# Minibinder mutants against ribosome hibernation promoting factor

The target is ribosome hibernation promoting factor from Gammaproteobacteria.

Target sequence: MEFQITGQNIKITEALRHTVEEKCSKFEQYFDHINGIHVILKVQKFNQIAEATAKVNGAELHASAQEDDMYAAIDAMVEKMARQLTKYKEKLKQH

Starting binder: SEEELIRLYERIFRRAFAPVIESYEDRPITDSDFAELHNIANEIAEAIIERFAPDAGEDEKYRLRRRFQRISNRALKRLYLRNVRRQRRRRQ

The two are predicted to dock like this:
């Protein structure tokens, strides 16, 4: 699984990197064979925003969240991506 | 204790940001400036954890980082809004 973190307009500290890597490593509990994950962290005015794109065979899945702090934004984004992965997995089983 | 580190962060943050706040009295804070102020606040937070709680568990460090960031984001939001109002008055 390839993994990339981009700070669009903020510096990615080791703490942020570790948090994102640790939480995103759990996506494989929901979906086998994730090819890559790209996370973008950014600040827009007062909002802390975390976005993720997960590349799987046949699709790219996207999740985004904004919160008052970046760690909360990462948590919310991770929860949304887990739901997207679960939903996609269920579609595949219908065939 | 966690509360002692929160109070320490507040003191250091205010001291570090006083000259930064002064530098914006006569000019607008841009979105790029605001993002950089956030970066500086995060560097202060990490320095405090490294100096005063290096052996804290990961759950404790996570809670501290969230509390620190809420403090700095709230303070930076106030600074930004005050600056916007000041710049608007100067145009009138």
């Amino acid at each position: 699984m390839e993994f990339q973190i981009t700070g669009q307009n903020i510096k990615i500290t080791e703490a942020l990197r570790h948090t994102v890597e640790e939480k995103c490593s759990k996506f494989e509990q929901y979906f086998d064979h994730i090819n890559g994950i790209h996370v973008i962290l950014k600040v827009q005015k007062f909002n802390q925003i975390a976005e993720a794109t997960a590349k799987v065979n046949g699709a790219e899945l996207h999740a985004s969240a904004q919160e008052d702090d970046m760690y909360a934004a990462i948590d919310a984004m991770v929860e949304k991506m887990a739901r997207q992965l679960t939903k996609y997995k269920e579609k595949l089983k219908q065939h | 204790s966690e509360e002692e580190l929160i109070r320490l962060y507040e003191r250091i943050f205010r001291r570090a940001f006083a000259p930064v706040i002064e530098s914006y009295e006569d000019r607008p804070i841009t979105d790029s400036d605001f993002a950089e102020l956030h970066n500086i606040a995060n560097e202060i937070a990490e320095a405090i954890i490294e100096r005063f709680a290096p052996d804290a568990g990961e759950d404790e460090k996570y809670r501290l980082r969230r509390r620190f960031q809420r403090i700095s984001n709230r303070a930076l939001k106030r600074l930004y809004l005050r600056n916007v109002r000041r710049q608007r008055r100067r145009r009138q």

All structures and outcomes here are computed predictions, not laboratory measurements.

## Phe34 to Tyr, His38 to Asn, Arg65 to Met

In the binder's second helix, Phe34 rests against target Val43, Lys45 and Phe46, while His38 touches Val43 and hydrogen-bonds to Gln48. Arg65, in its third helix, contacts target Ala15 and Tyr71. The mutant ranks about level with the start, which remains the running best. Tyr34 keeps the same partners, Asn38 only grazes the target, and Met65 retains Tyr71. New hydrogen bonds from binder Glu46 and Glu58 may offset the losses.

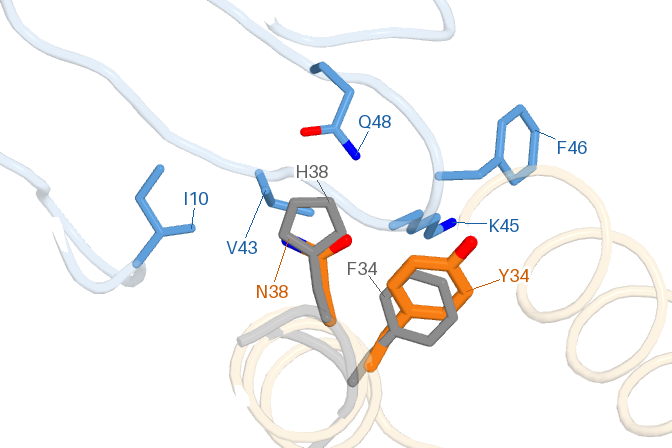
Phe34 to Tyr and His38 to Asn near target Val43, Phe46 and Gln48, with old side chains gray, new ones orange and target residues blue. Each close-up shows one of several predicted models, with close polar atoms joined by dashes; the text follows the consensus of the predictions, so the two can differ.

## Arg66 to Lys, Gln69 to His

Binder Arg66 forms a salt bridge with target Asp69 and touches Tyr71. Binder Gln69 lies against both and hydrogen-bonds to the target's Met70 backbone. Computed binding goes down, and the changes are dropped. The model cannot place this mutant reliably, so contacts offer no explanation.

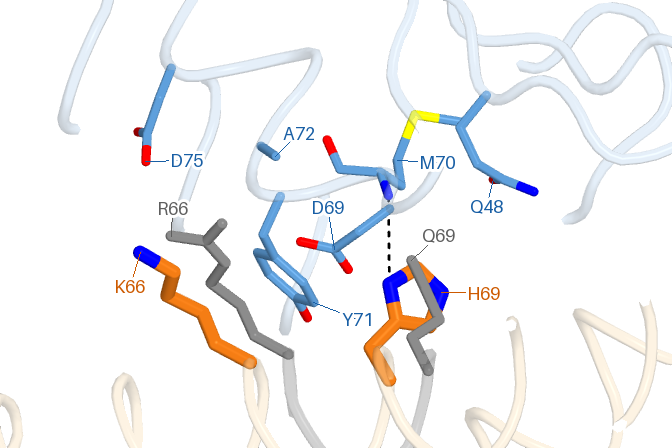
Arg66 to Lys and Gln69 to His near target Asp69, Met70 and Tyr71.

## Ala35 to His, Tyr62 to Asn

Ala35 touches target Asn9; Tyr62 covers target Lys23 and Tyr71 and hydrogen-bonds to Asp75. This pair ranks worse and is set aside. The binding arrangement is again uncertain, though removing an aromatic ring at 62 is a plausible cost.

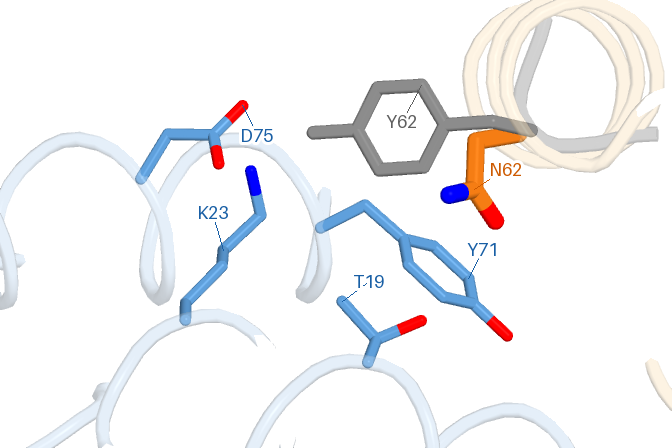
Tyr62 to Asn near target Lys23, Tyr71 and Asp75.

## Phe34 to Leu, Ala35 to Ser

Phe34 contacts target Val43, Lys45 and Phe46, and Ala35 meets the target loop at Asn9. The mutant is expected to enhance affinity and becomes the running best. Leu34 gives up Val43, but Ser35 hydrogen-bonds to the Asn9 backbone and binder His38 to the Lys45 backbone. These bonds may account for the gain.

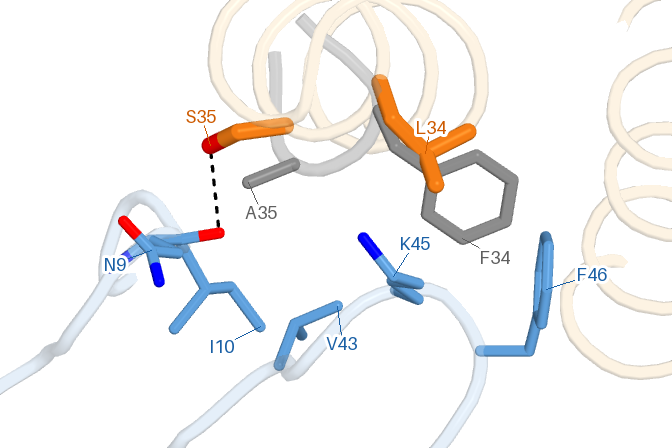
Phe34 to Leu and Ala35 to Ser near target Asn9, Lys45 and Phe46.

## Tyr62 to Phe, Arg66 to Ser

Tyr62 touches target Lys23 and hydrogen-bonds to Asp75 and the Tyr71 backbone. Arg66 pairs with target Asp69 and lies over Tyr71 and Ala72. Computed binding goes up sharply, and both changes are carried forward. Phe62 sits among target Thr19, Lys23, Tyr71 and Asp75, while Ser66 hydrogen-bonds to Asp69. Shedding a hydroxyl and a long side chain may let the helix settle better, though neither change is tested alone.

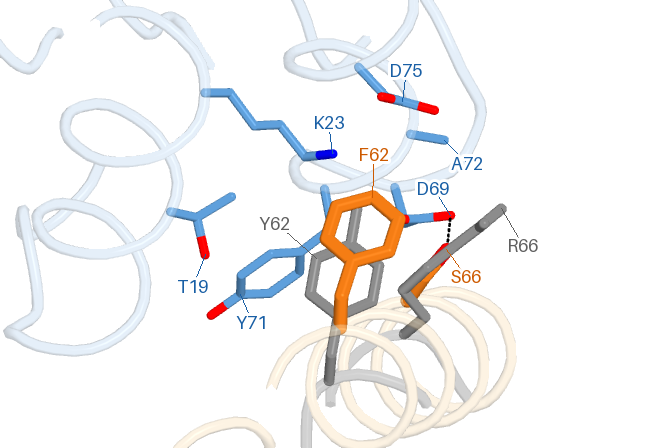
Tyr62 to Phe and Arg66 to Ser near target Thr19, Lys23, Asp69 and Tyr71.

## Arg65 to Ile, Arg74 to Tyr, Tyr80 to Phe

Arg65 contacts target Ala15 and Tyr71, Arg74 brushes target Asp68, and Tyr80 leans on target Phe46. The mutant ranks worse and is not kept. Phe80 and Ile65 retain their aromatic partners, but Ile65 loses Ala15 and Tyr74 makes no lasting contact. Binder Glu58 also loses its hydrogen bond to target His18, which may contribute.

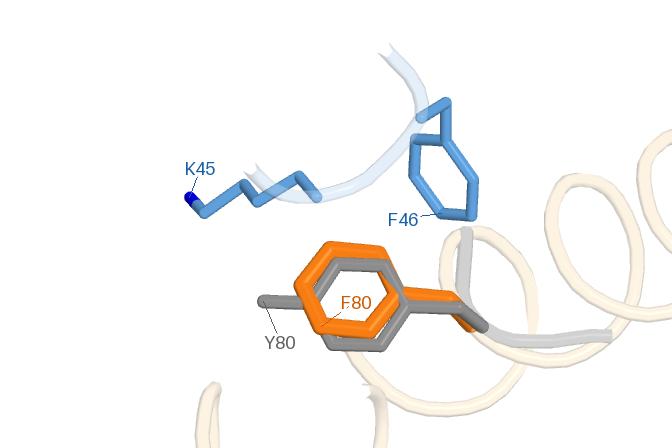
Tyr80 to Phe near target Lys45 and Phe46.

## Asp31 to Gln, Gln69 to Gly, Ile71 to Ala

Binder Asp31 hardly reaches target Lys45, and binder Ile71 has no stable partner. Gln69 touches target Asp69 and Tyr71 and bonds to the Met70 backbone. Computed binding goes up, making this the running best. Gly69 surrenders those contacts and Ala71 adds none, but the longer Gln31 reaches target Asn9 and hydrogen-bonds to the Lys45 backbone. That anchor, or extra room at 69, could explain the gain.

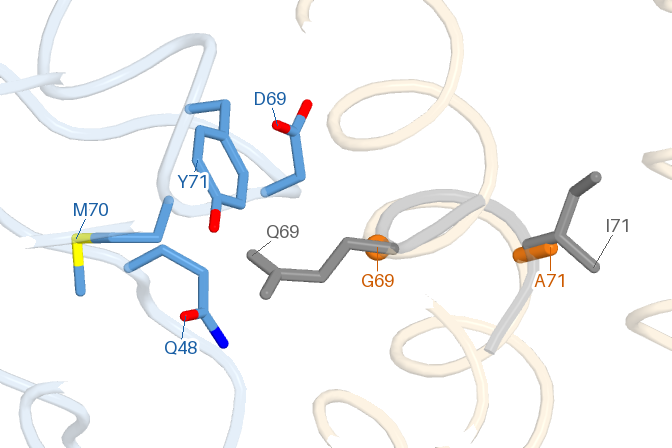
Gln69 to Gly and Ile71 to Ala near target Asp69, Met70 and Tyr71.

## Glu46 to Lys, Glu58 to Leu, Arg65 to Leu

Binder Glu46 touches target Ala15, Glu58 hydrogen-bonds to target His18, and Arg65 spans Ala15 and Tyr71. The mutant ranks far worse and is discarded. Lys46 disengages, Leu58 only skims target His18 and Glu22, and Leu65 keeps just Tyr71. Ala15 lies near the start of a target helix, where exposed backbone amides probably suit an acid better than lysine.

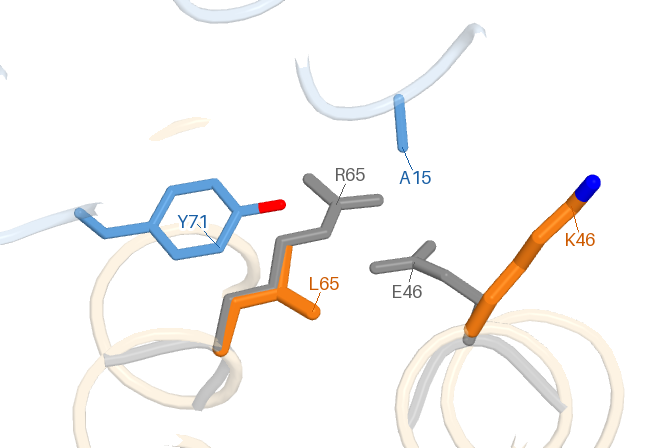
Glu46 to Lys and Arg65 to Leu near target Ala15 and Tyr71.

## Glu58 to Ser, Lys77 to Arg

Glu58 bonds to target His18, and Lys77 lies against target Phe46. Computed binding holds steady, as does the running best. Ser58 hydrogen-bonds to target Glu22 instead and Arg77 keeps Phe46, suggesting an even exchange.

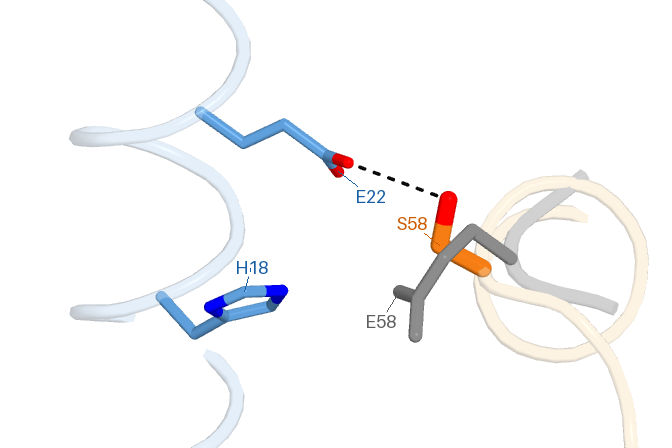
Glu58 to Ser near target His18 and Glu22.

## Leu34 to Phe, Glu58 to Tyr, Lys77 to Ile

Leu34 touches target Lys45 and Phe46, Glu58 bonds to His18, and Lys77 also meets Phe46. The ranking is essentially unchanged, and nothing is adopted. Phe34 and Ile77 keep the same partners, while Tyr58 rests on target His18 and Glu22. These positions appear tolerant, and 77 seems not to need a charge.

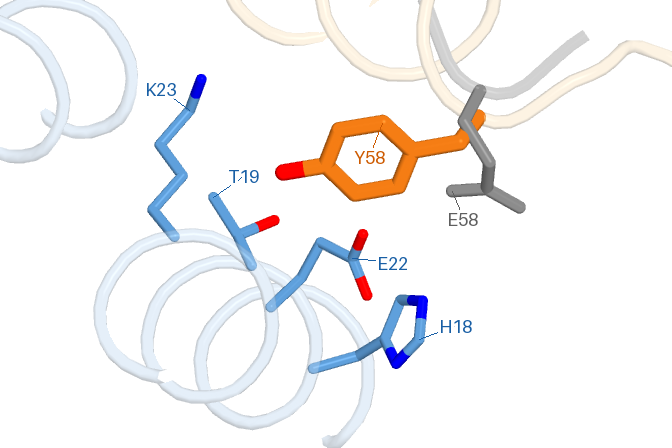
Glu58 to Tyr near target His18 and Glu22.

## Asn39 to Asp, Glu46 to Ala, Arg65 to Lys

Asn39 hydrogen-bonds to the target's Lys11 backbone. Binder Glu46 and Arg65 both touch target Ala15, and Arg65 also meets Tyr71. The changes are expected to reduce affinity and are dropped. Asp39 preserves the bond and Lys65 keeps Tyr71, but neither Ala46 nor Lys65 reaches Ala15, a likely source of the loss.

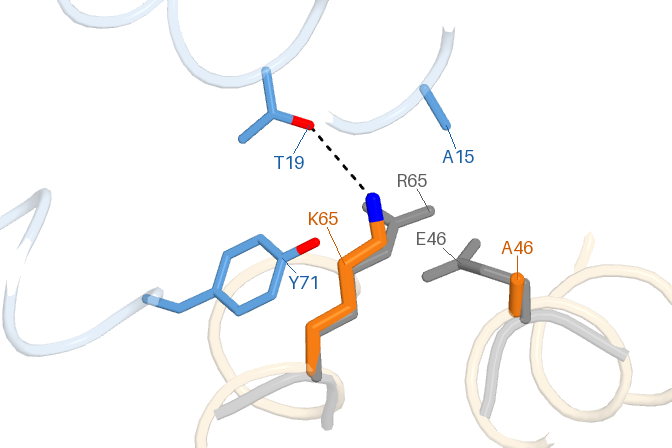
Glu46 to Ala and Arg65 to Lys near target Ala15 and Tyr71.

## Asn42 to Thr, Glu46 to Arg

Asn42 grazes target Ile10, and binder Glu46 contacts target Ala15. Computed binding goes down steeply, so the running best stands. Thr42 merely brushes target Thr13, Arg46 finds no stable partner, and binder Glu58 releases target His18. As with lysine, a positive charge at 46 seems poorly suited, although Thr42 may share the cost.

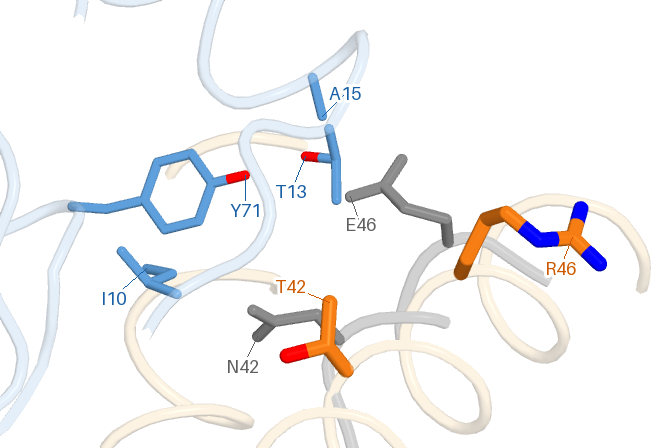
Asn42 to Thr and Glu46 to Arg near target Ile10, Thr13 and Ala15.

## Asn39 to Gln, Gly69 to Arg, Leu76 to Val

Asn39 bonds to the target's Lys11 backbone, while Gly69 sits loosely by target Asp68 and Asp69, and Leu76 by Phe46. This mutant ranks much worse and is left behind. Gln39 loses the bond, Arg69 meets target Tyr71, and Val76 falls out of contact. Glutamine may be too long for the backbone bond, and arginine may crowd the interface.

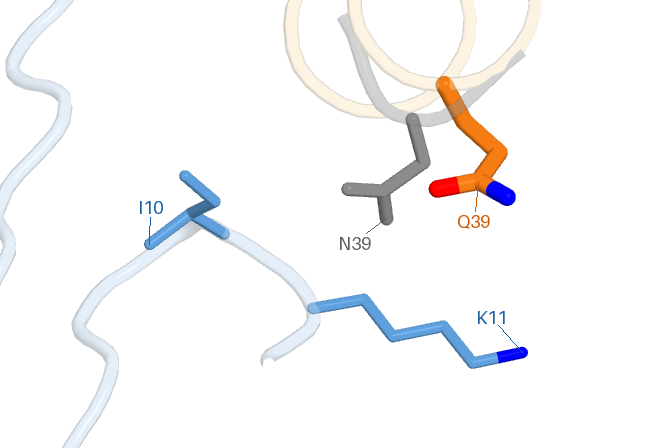
Asn39 to Gln near target Ile10 and Lys11.

## His38 to Thr, Asn39 to Gln, Arg65 to Tyr

His38 touches target Val43 and bonds to the Lys45 backbone, Asn39 bonds to the Lys11 backbone, and Arg65 contacts Ala15 and Tyr71. The combination is expected to reduce affinity greatly and is not retained. Tyr65 keeps both partners, but Thr38 disengages and Gln39 again misses its bond. The lost backbone anchors are the likelier cause.

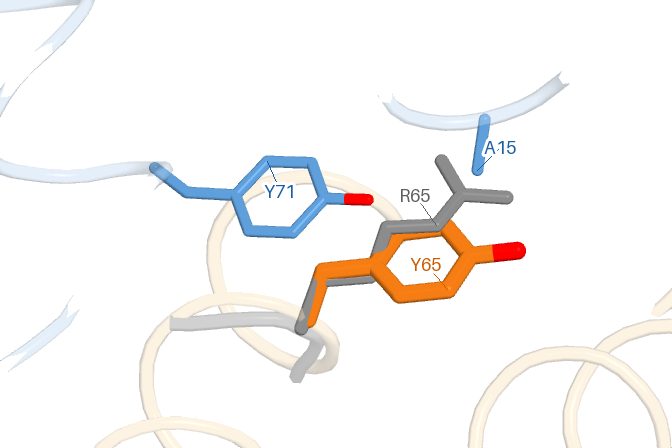
Arg65 to Tyr near target Ala15 and Tyr71.

## Leu34 to Met, Arg65 to Leu, Leu76 to Ile

Leu34 lies against target Lys45 and Phe46, Arg65 against Ala15 and Tyr71, and Leu76 just reaches Phe46. The mutant ranks better and becomes the running best. Met34 keeps its partners, Leu65 retains only Tyr71, and Ile76 disengages. The gain may be indirect: binder His38, Glu43 and Glu46 make polar contacts with target Gln48, Lys11 and Thr13, respectively. Leu65's presence here suggests that the earlier drop with it owed more to the accompanying changes.

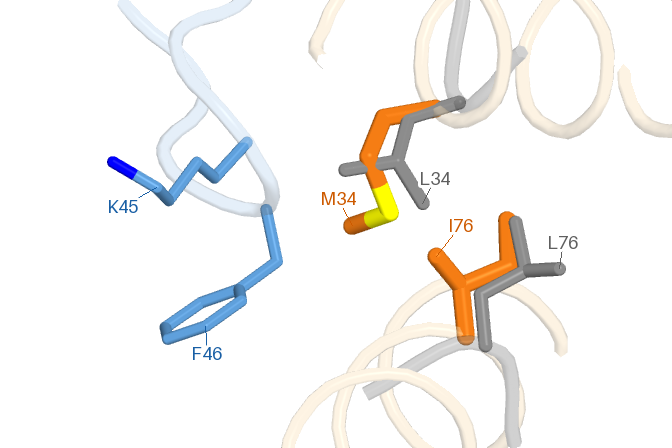
Leu34 to Met and Leu76 to Ile near target Lys45 and Phe46.

## Met34 to Leu, His38 to Tyr, Gly69 to Gln

Met34 contacts target Lys45 and Phe46, His38 touches Val43 and bonds to Gln48 and the Lys45 backbone, and Gly69 barely meets the target. Computed binding goes down, and the changes are dropped. Leu34 keeps its partners and Gln69 regains the target's Met70 backbone. Tyr38 lies against Val43, Phe46 and Gln48 without histidine's hydrogen bonds, which may explain the decline.

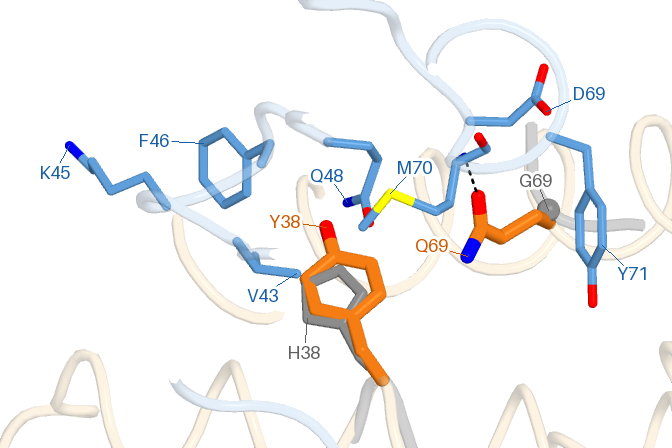
His38 to Tyr and Gly69 to Gln near target Val43, Lys45, Gln48 and Met70.

## The final design

The overall best carries Gln31, Met34, Ser35, Phe62, Leu65, Ser66, Gly69, Ala71 and Ile76. It ranks far better than the start, with a confidently predicted interface.

Final binder: SEEELIRLYERIFRRAFAPVIESYEDRPITQSDMSELHNIANEIAEAIIERFAPDAGEDEKFRLLSRFGRASNRAIKRLYLRNVRRQRRRRQ

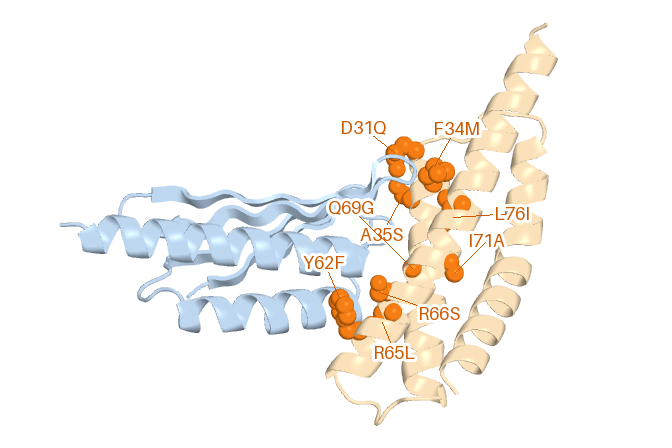
The final complex, with the target pale blue, the binder pale orange and side chains that differ from the start as orange spheres.

## What the target wants from a binder

Along the binder's second helix, the predictions favor polar groups that meet the target backbone: Gln31 and His38 at Lys45, Ser35 at Asn9, Asn39 at Lys11 and Glu46 at Ala15. Binder Glu43 adds a salt bridge to Lys11. Target Phe46 takes hydrophobic or long side chains at binder positions 34 and 77, and an aromatic ring at 80.

Along the third helix, they favor Phe62 and Leu65 against target Tyr71, small residues at 66 and 69, and Arg70 paired with target Asp69. Position 58 appears flexible.

The predictions disfavor mutants with lysine, arginine or alanine at 46, glutamine at 39, threonine or tyrosine at 38, or bulk restored at 69. Because every change comes with others, these individual preferences remain inferences.